# Mutating a nanobody against a halobacterial output domain

The surface this nanobody covers combines short helical stretches with the edge of a beta strand, on a Halobacterial output domain-containing protein from Natrialbaceae. Every structure here, like every gain, loss or tie, comes from computation rather than measurement.

Target: MAQTESVSVQVVRKVADCEGVDPAALQPPLQTVIDTDALDSLFRLGDETTHADGVVEFTYKGYPVTVDSTGRVDVAQPRASNDCTSGETTE

Starting nanobody: QVQLQESGGGLVQAGGSLRLSCAASGGISGINAMGWFRQAPGKEREFVAASLTRYPVTYYADSVRGRFTISRDNAKNTVYLEMNSLKPEDTAVYYCAASWGPLDSVGRADAYYFWGQGTQVTVSS

Computed backbone of the complex, before any changes:
Amino acid sequence: MAQTESVSVQVVRKVADCEGVDPAALQPPLQTVIDTDALDSLFRLGDETTHADGVVEFTYKGYPVTVDSTGRVDVAQPRASNDCTSGETTE
Amino acid sequence: QVQLQESGGGLVQAGGSLRLSCAASGGISGINAMGWFRQAPGKEREFVAASLTRYPVTYYADSVRGRFTISRDNAKNTVYLEMNSLKPEDTAVYYCAASWGPLDSVGRADAYYFWGQGTQVTVSS
């Protein structure tokens, strides 16, 4: 059971890893793109009165982000190149 | 008083495709999400997909992930559901719904205030 990290924090951390920057320095902040409290609440089990198996999809800083029904965050490359660690200026 | 009008349902063979449309009219200010639910005979109404109005964010049920695509035309206040690789299990009445709810309620039917009349989709094997 390794879920002490919220979905919104996972998104920021993974995108920062792709950018090669400190998560605290990532701009723009994720909350300007999506309601981060709502996102975290969607995948938190505080009250599970209705089960909705689903996936959330959005784009942050050009990275396609998917959050699956288990709360697992996947951040994809914004281009066909396989360069998550430094993906800039390849156009 | 938001009014939702579905169209595009019908009969299709398994593996086929359909496109549903849902046009919203009336006092649509403040709608945060528009989406689709479906209900098969004798089953509970289930979430299919939703698109947020303010952010380019989509939400899909696992059962339709990769097969269905929701999209939105804000100028027409219309949401579309492209249904591909249809299976007999997709047979249901499909309902358009609209909500003021936050993201964390987008998959819950009780968070949607406005509903269309439903359109029948039948997938034959």
């Amino acid at each position: 059971m390794a879920q002490t990290e919220s979905v919104s924090v996972q998104v920021v951390r993974k995108v920062a890893d792709c950018e090669g920057v400190d998560p605290a320095a990532l701009q723009p902040p994720l909350q300007t793109v999506i309601d981060t409290d709502a996102l975290d609440s969607l995948f938190r089990l505080g009250d599970e009165t209705t089960h909705a198996d689903g996936v959330v999809e959005f784009t942050y800083k050009g990275y396609p982000v998917t959050v699956d029904s288990t709360g697992r965050v996947d951040v994809a490359q914004p281009r066909a190149s396989n360069d998550c660690t430094s993906g800039e200026t390849t156009e | 008083q938001v009014q939702l009008q579905e169209s595009g349902g019908g009969l299709v063979q398994a593996g086929g495709s359909l496109r549903l449309s849902c046009a919203a009219s009336g006092g649509i200010s403040g709608i945060n999400a528009m989406g689709w639910f479906r209900q098969a005979p004798g089953k509970e109404r289930e979430f299919v997909a939703a698109s947020l109005t303010r952010y380019p964010v989509t939400y899909y049920a696992d059962s339709v992930r990769g097969r269905f695509t929701i999209s939105r035309d804000n100028a027409k206040n219309t949401v579309y559901l492209e249904m591909n690789s249809l299976k007999p299990e997709d047979t249901a009445v499909y309902y358009c719904a609209a909500s003021w709810g936050p993201l964390d309620s987008v998959g819950r039917a009780d968070a949607y205030y406005f509903w269309g009349q439903g359109t029948q989709v039948t997938v034959s094997s």

Numbering is sequential along each chain. The binder's CDR2 loop and adjoining framework run along the target strand, while CDR3 rests against the helical part. Each variant is made from the best design so far, the template, and compared with it.

1. The binder's Arg108, in CDR3, makes no lasting contact with the target. What happens to affinity on mutating arginine 108 to leucine? Prediction: it holds about steady. Leucine makes no lasting contact either, which probably explains the tie. The template stays.

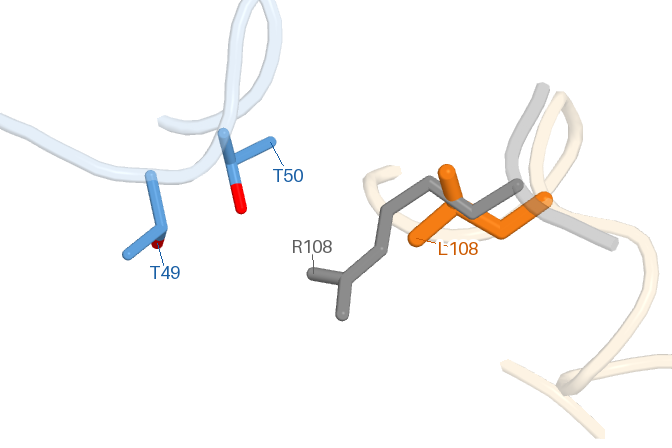
Arginine 108 to leucine near target Thr49 and Thr50, with the old side chain gray, the new one orange and target residues blue. In every panel, a dashed line is a polar contact in that particular model; the text follows the consensus of the predictions, so the two can differ.

2. Binder Tyr59, in CDR2, packs against target Leu42, Gly54, Val55 and Val56, and Leu103, in CDR3, against Ile34, Ala38 and Leu39. Are tyrosine 59 to leucine and leucine 103 to glutamine bad news for binding? Prediction: yes. No reliable bound arrangement emerges. Losing a ring or putting an amide on a greasy patch could each be responsible.

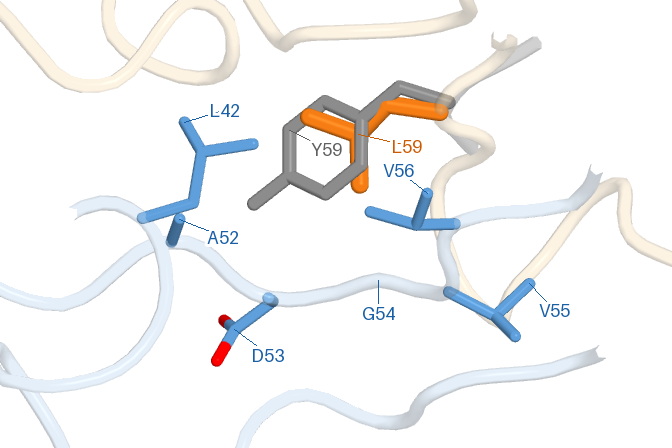
Tyrosine 59 to leucine, with target Leu42 and Gly54 to Val56.

3. In CDR2, Tyr55 touches target Val33 and Ile34, Thr58 pairs backbones with Glu57, and Tyr59 sits as before. How do tyrosine 55 to arginine, threonine 58 to isoleucine and tyrosine 59 to lysine affect complex formation? Prediction: they disfavour it. The binder's placement becomes uncertain. Lysine may suit Tyr59's nonpolar surroundings poorly, but no mutation is isolated.

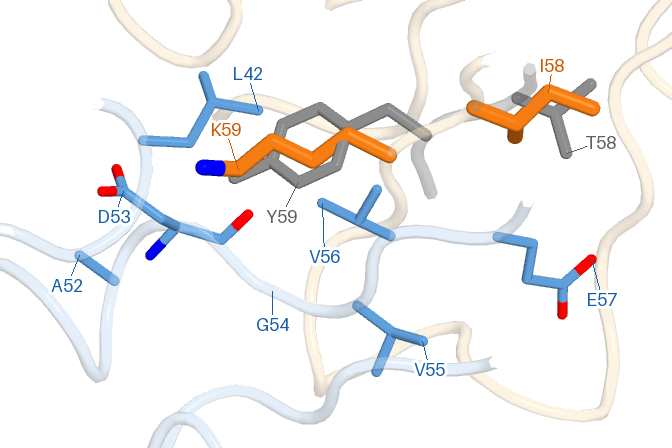
Tyrosine 59 to lysine and threonine 58 to isoleucine, with target Leu42 and Ala52 to Glu57.

4. Binder Asp104, in CDR3, touches target Ala38, Ser41 and Leu42 and hydrogen-bonds to Ser41. Is aspartate 104 to glutamate a help, a hindrance or neither? Prediction: a help. Glutamate keeps the charge but only packs against Ser41, so the contacts do not explain the gain. This variant becomes the template.

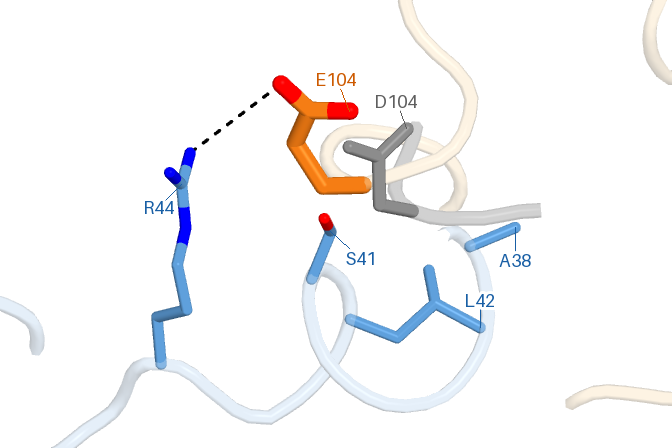
Aspartate 104 to glutamate, with target Ala38, Ser41, Leu42 and Arg44.

5. Binder Thr58 hydrogen-bonds to the backbone of target Glu57, and Tyr59 lies over Gly54 to Val56. What should threonine 58 to valine with tyrosine 59 to histidine do to binding strength? Prediction: weaken it greatly. No dependable complex appears. Valine lacks threonine's hydroxyl, and histidine's smaller, more polar ring may cover the strand less well.

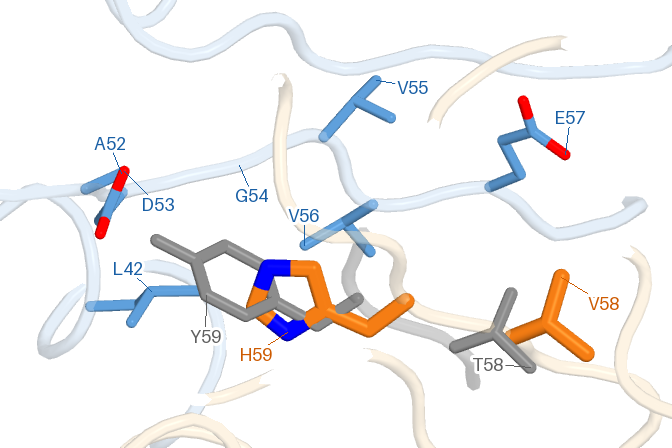
Tyrosine 59 to histidine and threonine 58 to valine, with target Leu42 and Ala52 to Glu57.

6. With binder Thr58 still bonded to target Glu57, what does threonine 58 to lysine do to affinity? Prediction: it rises. The backbone pairing survives, though threonine's additional hydrogen bond goes. A positive charge may suit this acidic target, although no salt bridge is seen. Lys58 joins the template.

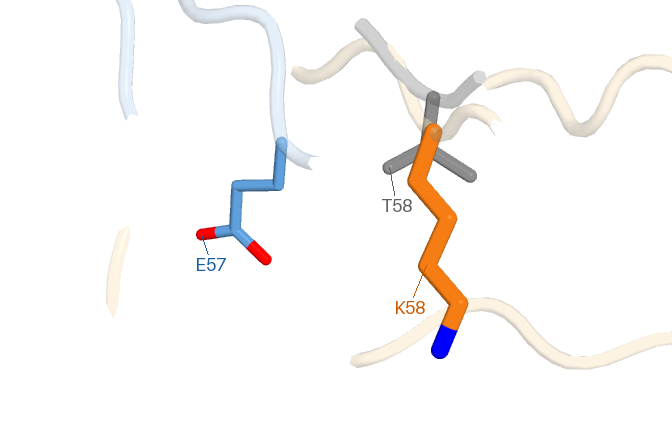
Threonine 58 to lysine, with target Glu57.

7. Binder Tyr55 rests on target Val33 and Ile34. Is tyrosine 55 to arginine, alone, bad news for binding? Prediction: yes, very. The binder has no well-defined position. This template may rely on the ring's flat contact with those nonpolar side chains.

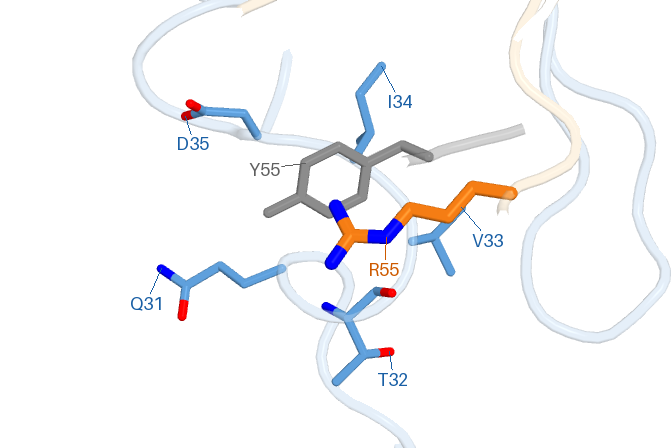
Tyrosine 55 to arginine, with target Gln31 to Asp35.

8. Binder Pro56, in CDR2, grazes target Val33, Glu57 and Phe58, while Glu104 now touches Ala38. How does complex formation respond to proline 56 to alanine with glutamate 104 to proline? Prediction: it is strongly disfavoured. No trustworthy docking emerges. Removing one proline and adding another could reshape either loop, and an acid is lost too.

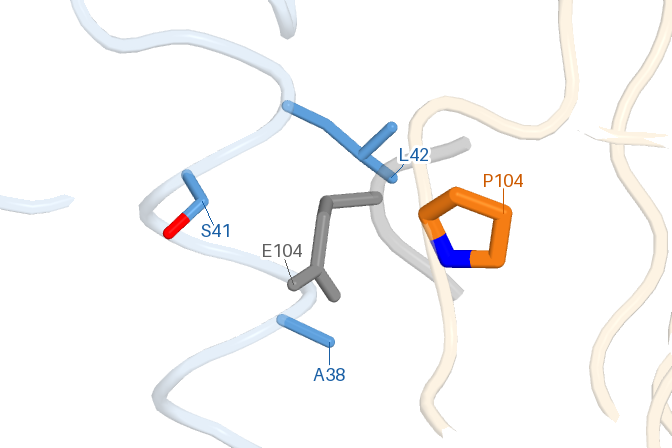
Glutamate 104 to proline, with target Ala38, Ser41 and Leu42.

9. Binder Lys58 pairs with target Glu57, and Tyr59 adds a hydrogen bond to Gly54's backbone to its original packing. Do lysine 58 to histidine and tyrosine 59 to valine help or hinder? Prediction: they hinder. His58 keeps the pairing, but Val59 reaches only Val56. Binder Asp62 also loses its hydrogen bond to target Ser69, and Leu103 leaves Ile34 and Leu39. Valine seems too small, though histidine may contribute.

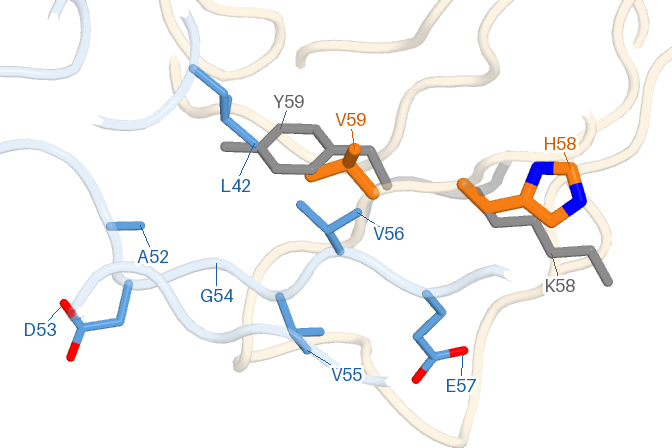
Tyrosine 59 to valine and lysine 58 to histidine, with target Leu42 and Ala52 to Glu57.

10. Binder Tyr59 spans target Leu42 and the strand, bonding to Gly54. What would you expect from tyrosine 59 to phenylalanine? Prediction: weaker binding. The ring still touches Leu42 and Val56, but loses Gly54 and Val55. Since only the hydroxyl is removed, its hydrogen bond probably helps seat the ring.

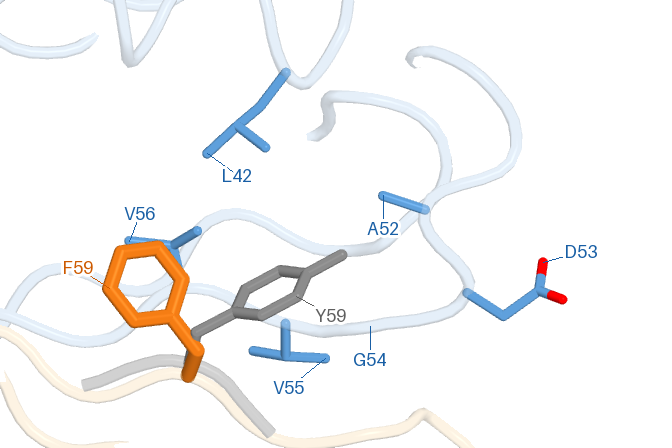
Tyrosine 59 to phenylalanine, with target Leu42 and Gly54 to Val56.

11. Binder Tyr59 covers the same site, and Leu103 meets target Ile34, Ala38 and Leu39. What happens to affinity with tyrosine 59 to phenylalanine plus leucine 103 to phenylalanine? Prediction: it falls. Phe59 keeps tyrosine's packing, and Phe103 and Glu104 both gain contact with Leu42, but binder Asp62 approaches the like-charged target Asp53. Extra packing apparently cannot offset that repulsion and the missing hydroxyl.

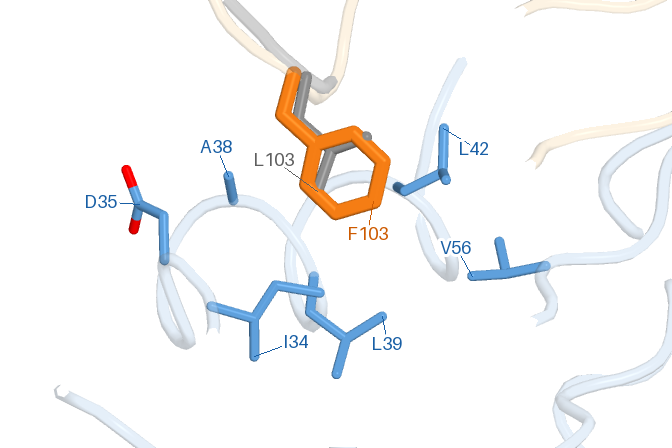
Leucine 103 to phenylalanine, with target Ile34, Ala38, Leu39 and Leu42.

12. Binder Glu104 touches target Ala38. Is glutamate 104 to lysine bad news for binding? Prediction: yes. The bound arrangement becomes uncertain. This spot may prefer an acid despite the target's overall negative charge, perhaps because target Arg44 is nearby.

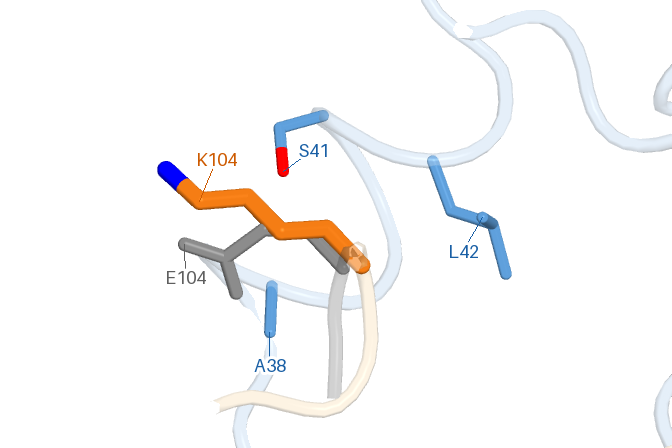
Glutamate 104 to lysine, with target Ala38, Ser41 and Leu42.

13. In CDR3, Glu104 meets target Ala38, while Val106 has no stable contact. How do glutamate 104 to aspartate and valine 106 to isoleucine affect complex formation? Prediction: they favour it. Asp104 regains Leu42 and its hydrogen bond to Ser41, and Ile106 brushes Leu42. Glutamate wins in variant 4, so isoleucine or the changed background may matter. Both mutations enter the template.

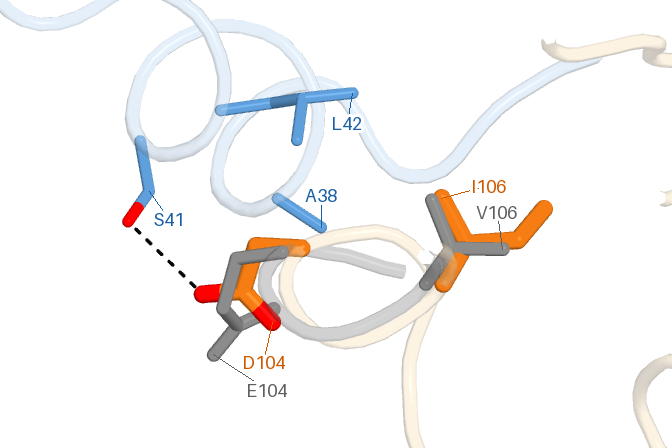
Glutamate 104 to aspartate and valine 106 to isoleucine, with target Ala38, Ser41 and Leu42.

14. Binder Tyr55 now packs on target Thr32 and Val33 and hydrogen-bonds to Thr32's backbone; CDR3's Pro102 and Asp110 have no lasting contacts. What is the verdict on tyrosine 55 to arginine, proline 102 to glycine and aspartate 110 to glutamate? Prediction: a help. Arg55 touches just Val33, Gly102 and Glu110 stay clear, and Asp104 loses Ser41 and Leu42. These contacts do not explain the gain. Given variant 7, arginine's effect seems to depend on context, perhaps a more flexible CDR3. All three are carried forward.

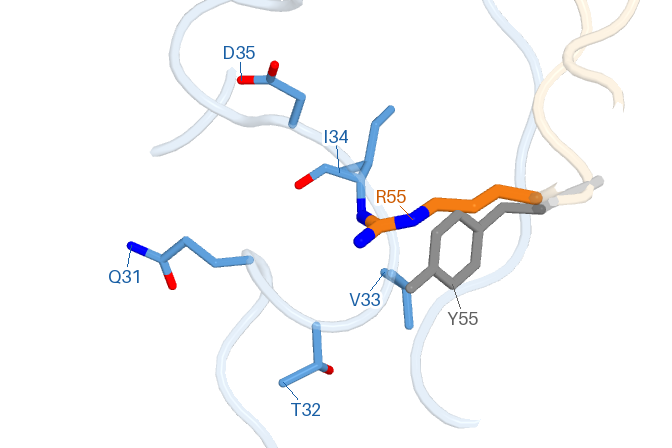
Tyrosine 55 to arginine, with target Gln31 to Asp35.

15. Binder Ile28 and Asn32, in CDR1, make no steady contact, and Pro56 skims target Glu57 and Phe58. What should isoleucine 28 to threonine, asparagine 32 to glutamate and proline 56 to glutamate do to binding? Prediction: probably nothing. CDR1 stays clear, Glu56 skims the same residues plus Thr59, and Arg55 gains a hydrogen bond to target Gln31's backbone. The mutated sites seem peripheral, and the template stays.

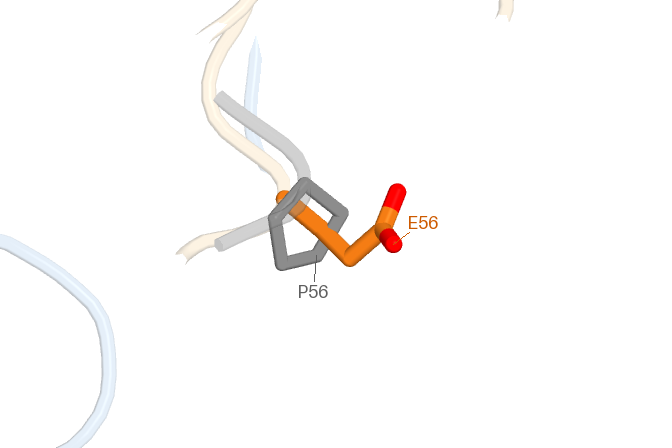
Proline 56 to glutamate, with no target residue close enough to draw.

16. Binder Arg55 touches target Val33, and Leu103 nestles among Ile34, Ala38, Leu39 and Leu42. What happens to affinity with arginine 55 to tyrosine and leucine 103 to lysine? Prediction: it falls sharply. No credible complex emerges. Earlier templates accommodate Tyr55, so a charge in Leu103's hydrophobic site is the likelier cause.

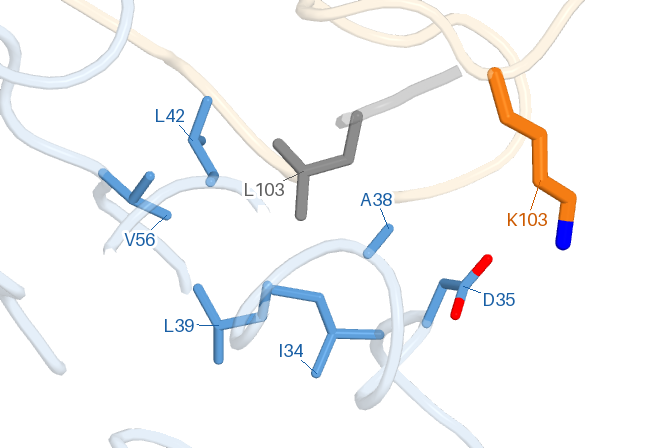
Leucine 103 to lysine, laid onto the template's pose, with target Ile34, Ala38, Leu39 and Leu42.

17. Binder Val57, in CDR2, packs against target Ile34 and Phe58; CDR3's Ser105 and Gly107 lack steady contacts. Are valine 57 to tryptophan, serine 105 to phenylalanine and glycine 107 to aspartate bad news for binding? Prediction: yes, very. The binder's position is unresolved. Tryptophan may overfill valine's space, or the other mutations may distort CDR3.

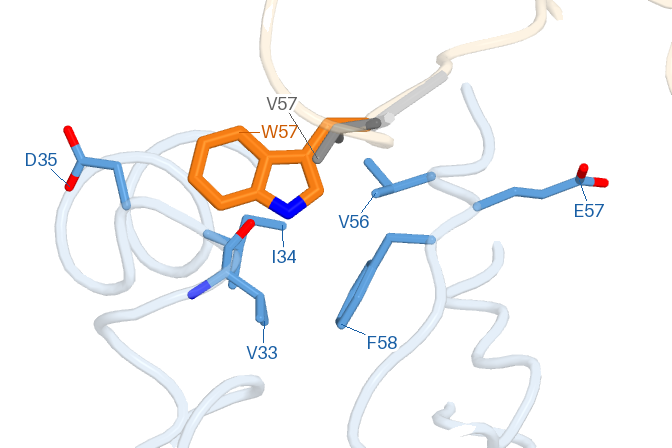
Valine 57 to tryptophan, laid onto the template's pose, with target Ile34, Val56 and Phe58.

The best design is variant 14, which carries Arg55, Lys58, Gly102, Ile106 and Glu110. It is predicted to bind far better than the start, with a confidently modelled interface.

Final nanobody: QVQLQESGGGLVQAGGSLRLSCAASGGISGINAMGWFRQAPGKEREFVAASLTRRPVKYYADSVRGRFTISRDNAKNTVYLEMNSLKPEDTAVYYCAASWGGLDSIGRAEAYYFWGQGTQVTVSS

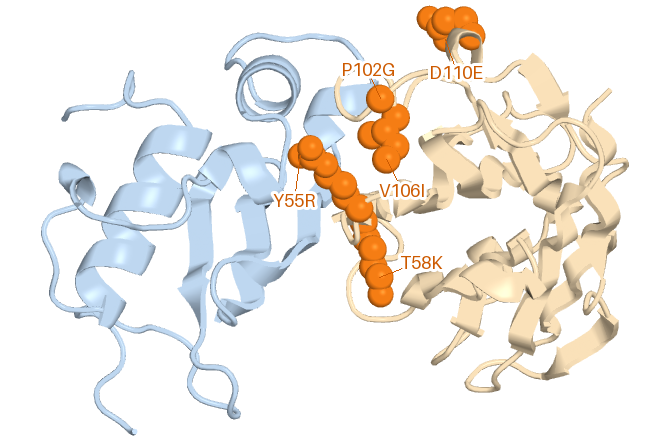
The final complex, with the target pale blue, the binder pale orange and side chains that differ from the start as orange spheres.

So what does this target want? The predictions favour a binder that pairs backbones with its strand: Lys58 with target Glu57, Tyr60 with Val55, and Asp62 with Asp53. Binder Arg65 also packs on Val55, though positions 60, 62 and 65 go untested. Lysine is preferred to threonine at 58. Position 59 favours tyrosine, with its ring over target Leu42 and Val56 and its hydroxyl available to Gly54; every variant replacing it fares worse.

Against the hydrophobic patch around target Ile34, the predictions favour keeping the modest nonpolar side chains of binder Val57 and Leu103, with an acid at 104 beside Ala38. Position 55 takes tyrosine or arginine, depending on the rest of the binder. They discourage lysine at 104 and, less certainly because those mutations come in combinations, proline at 104, polar or charged residues at 103, and a bulky ring at 57.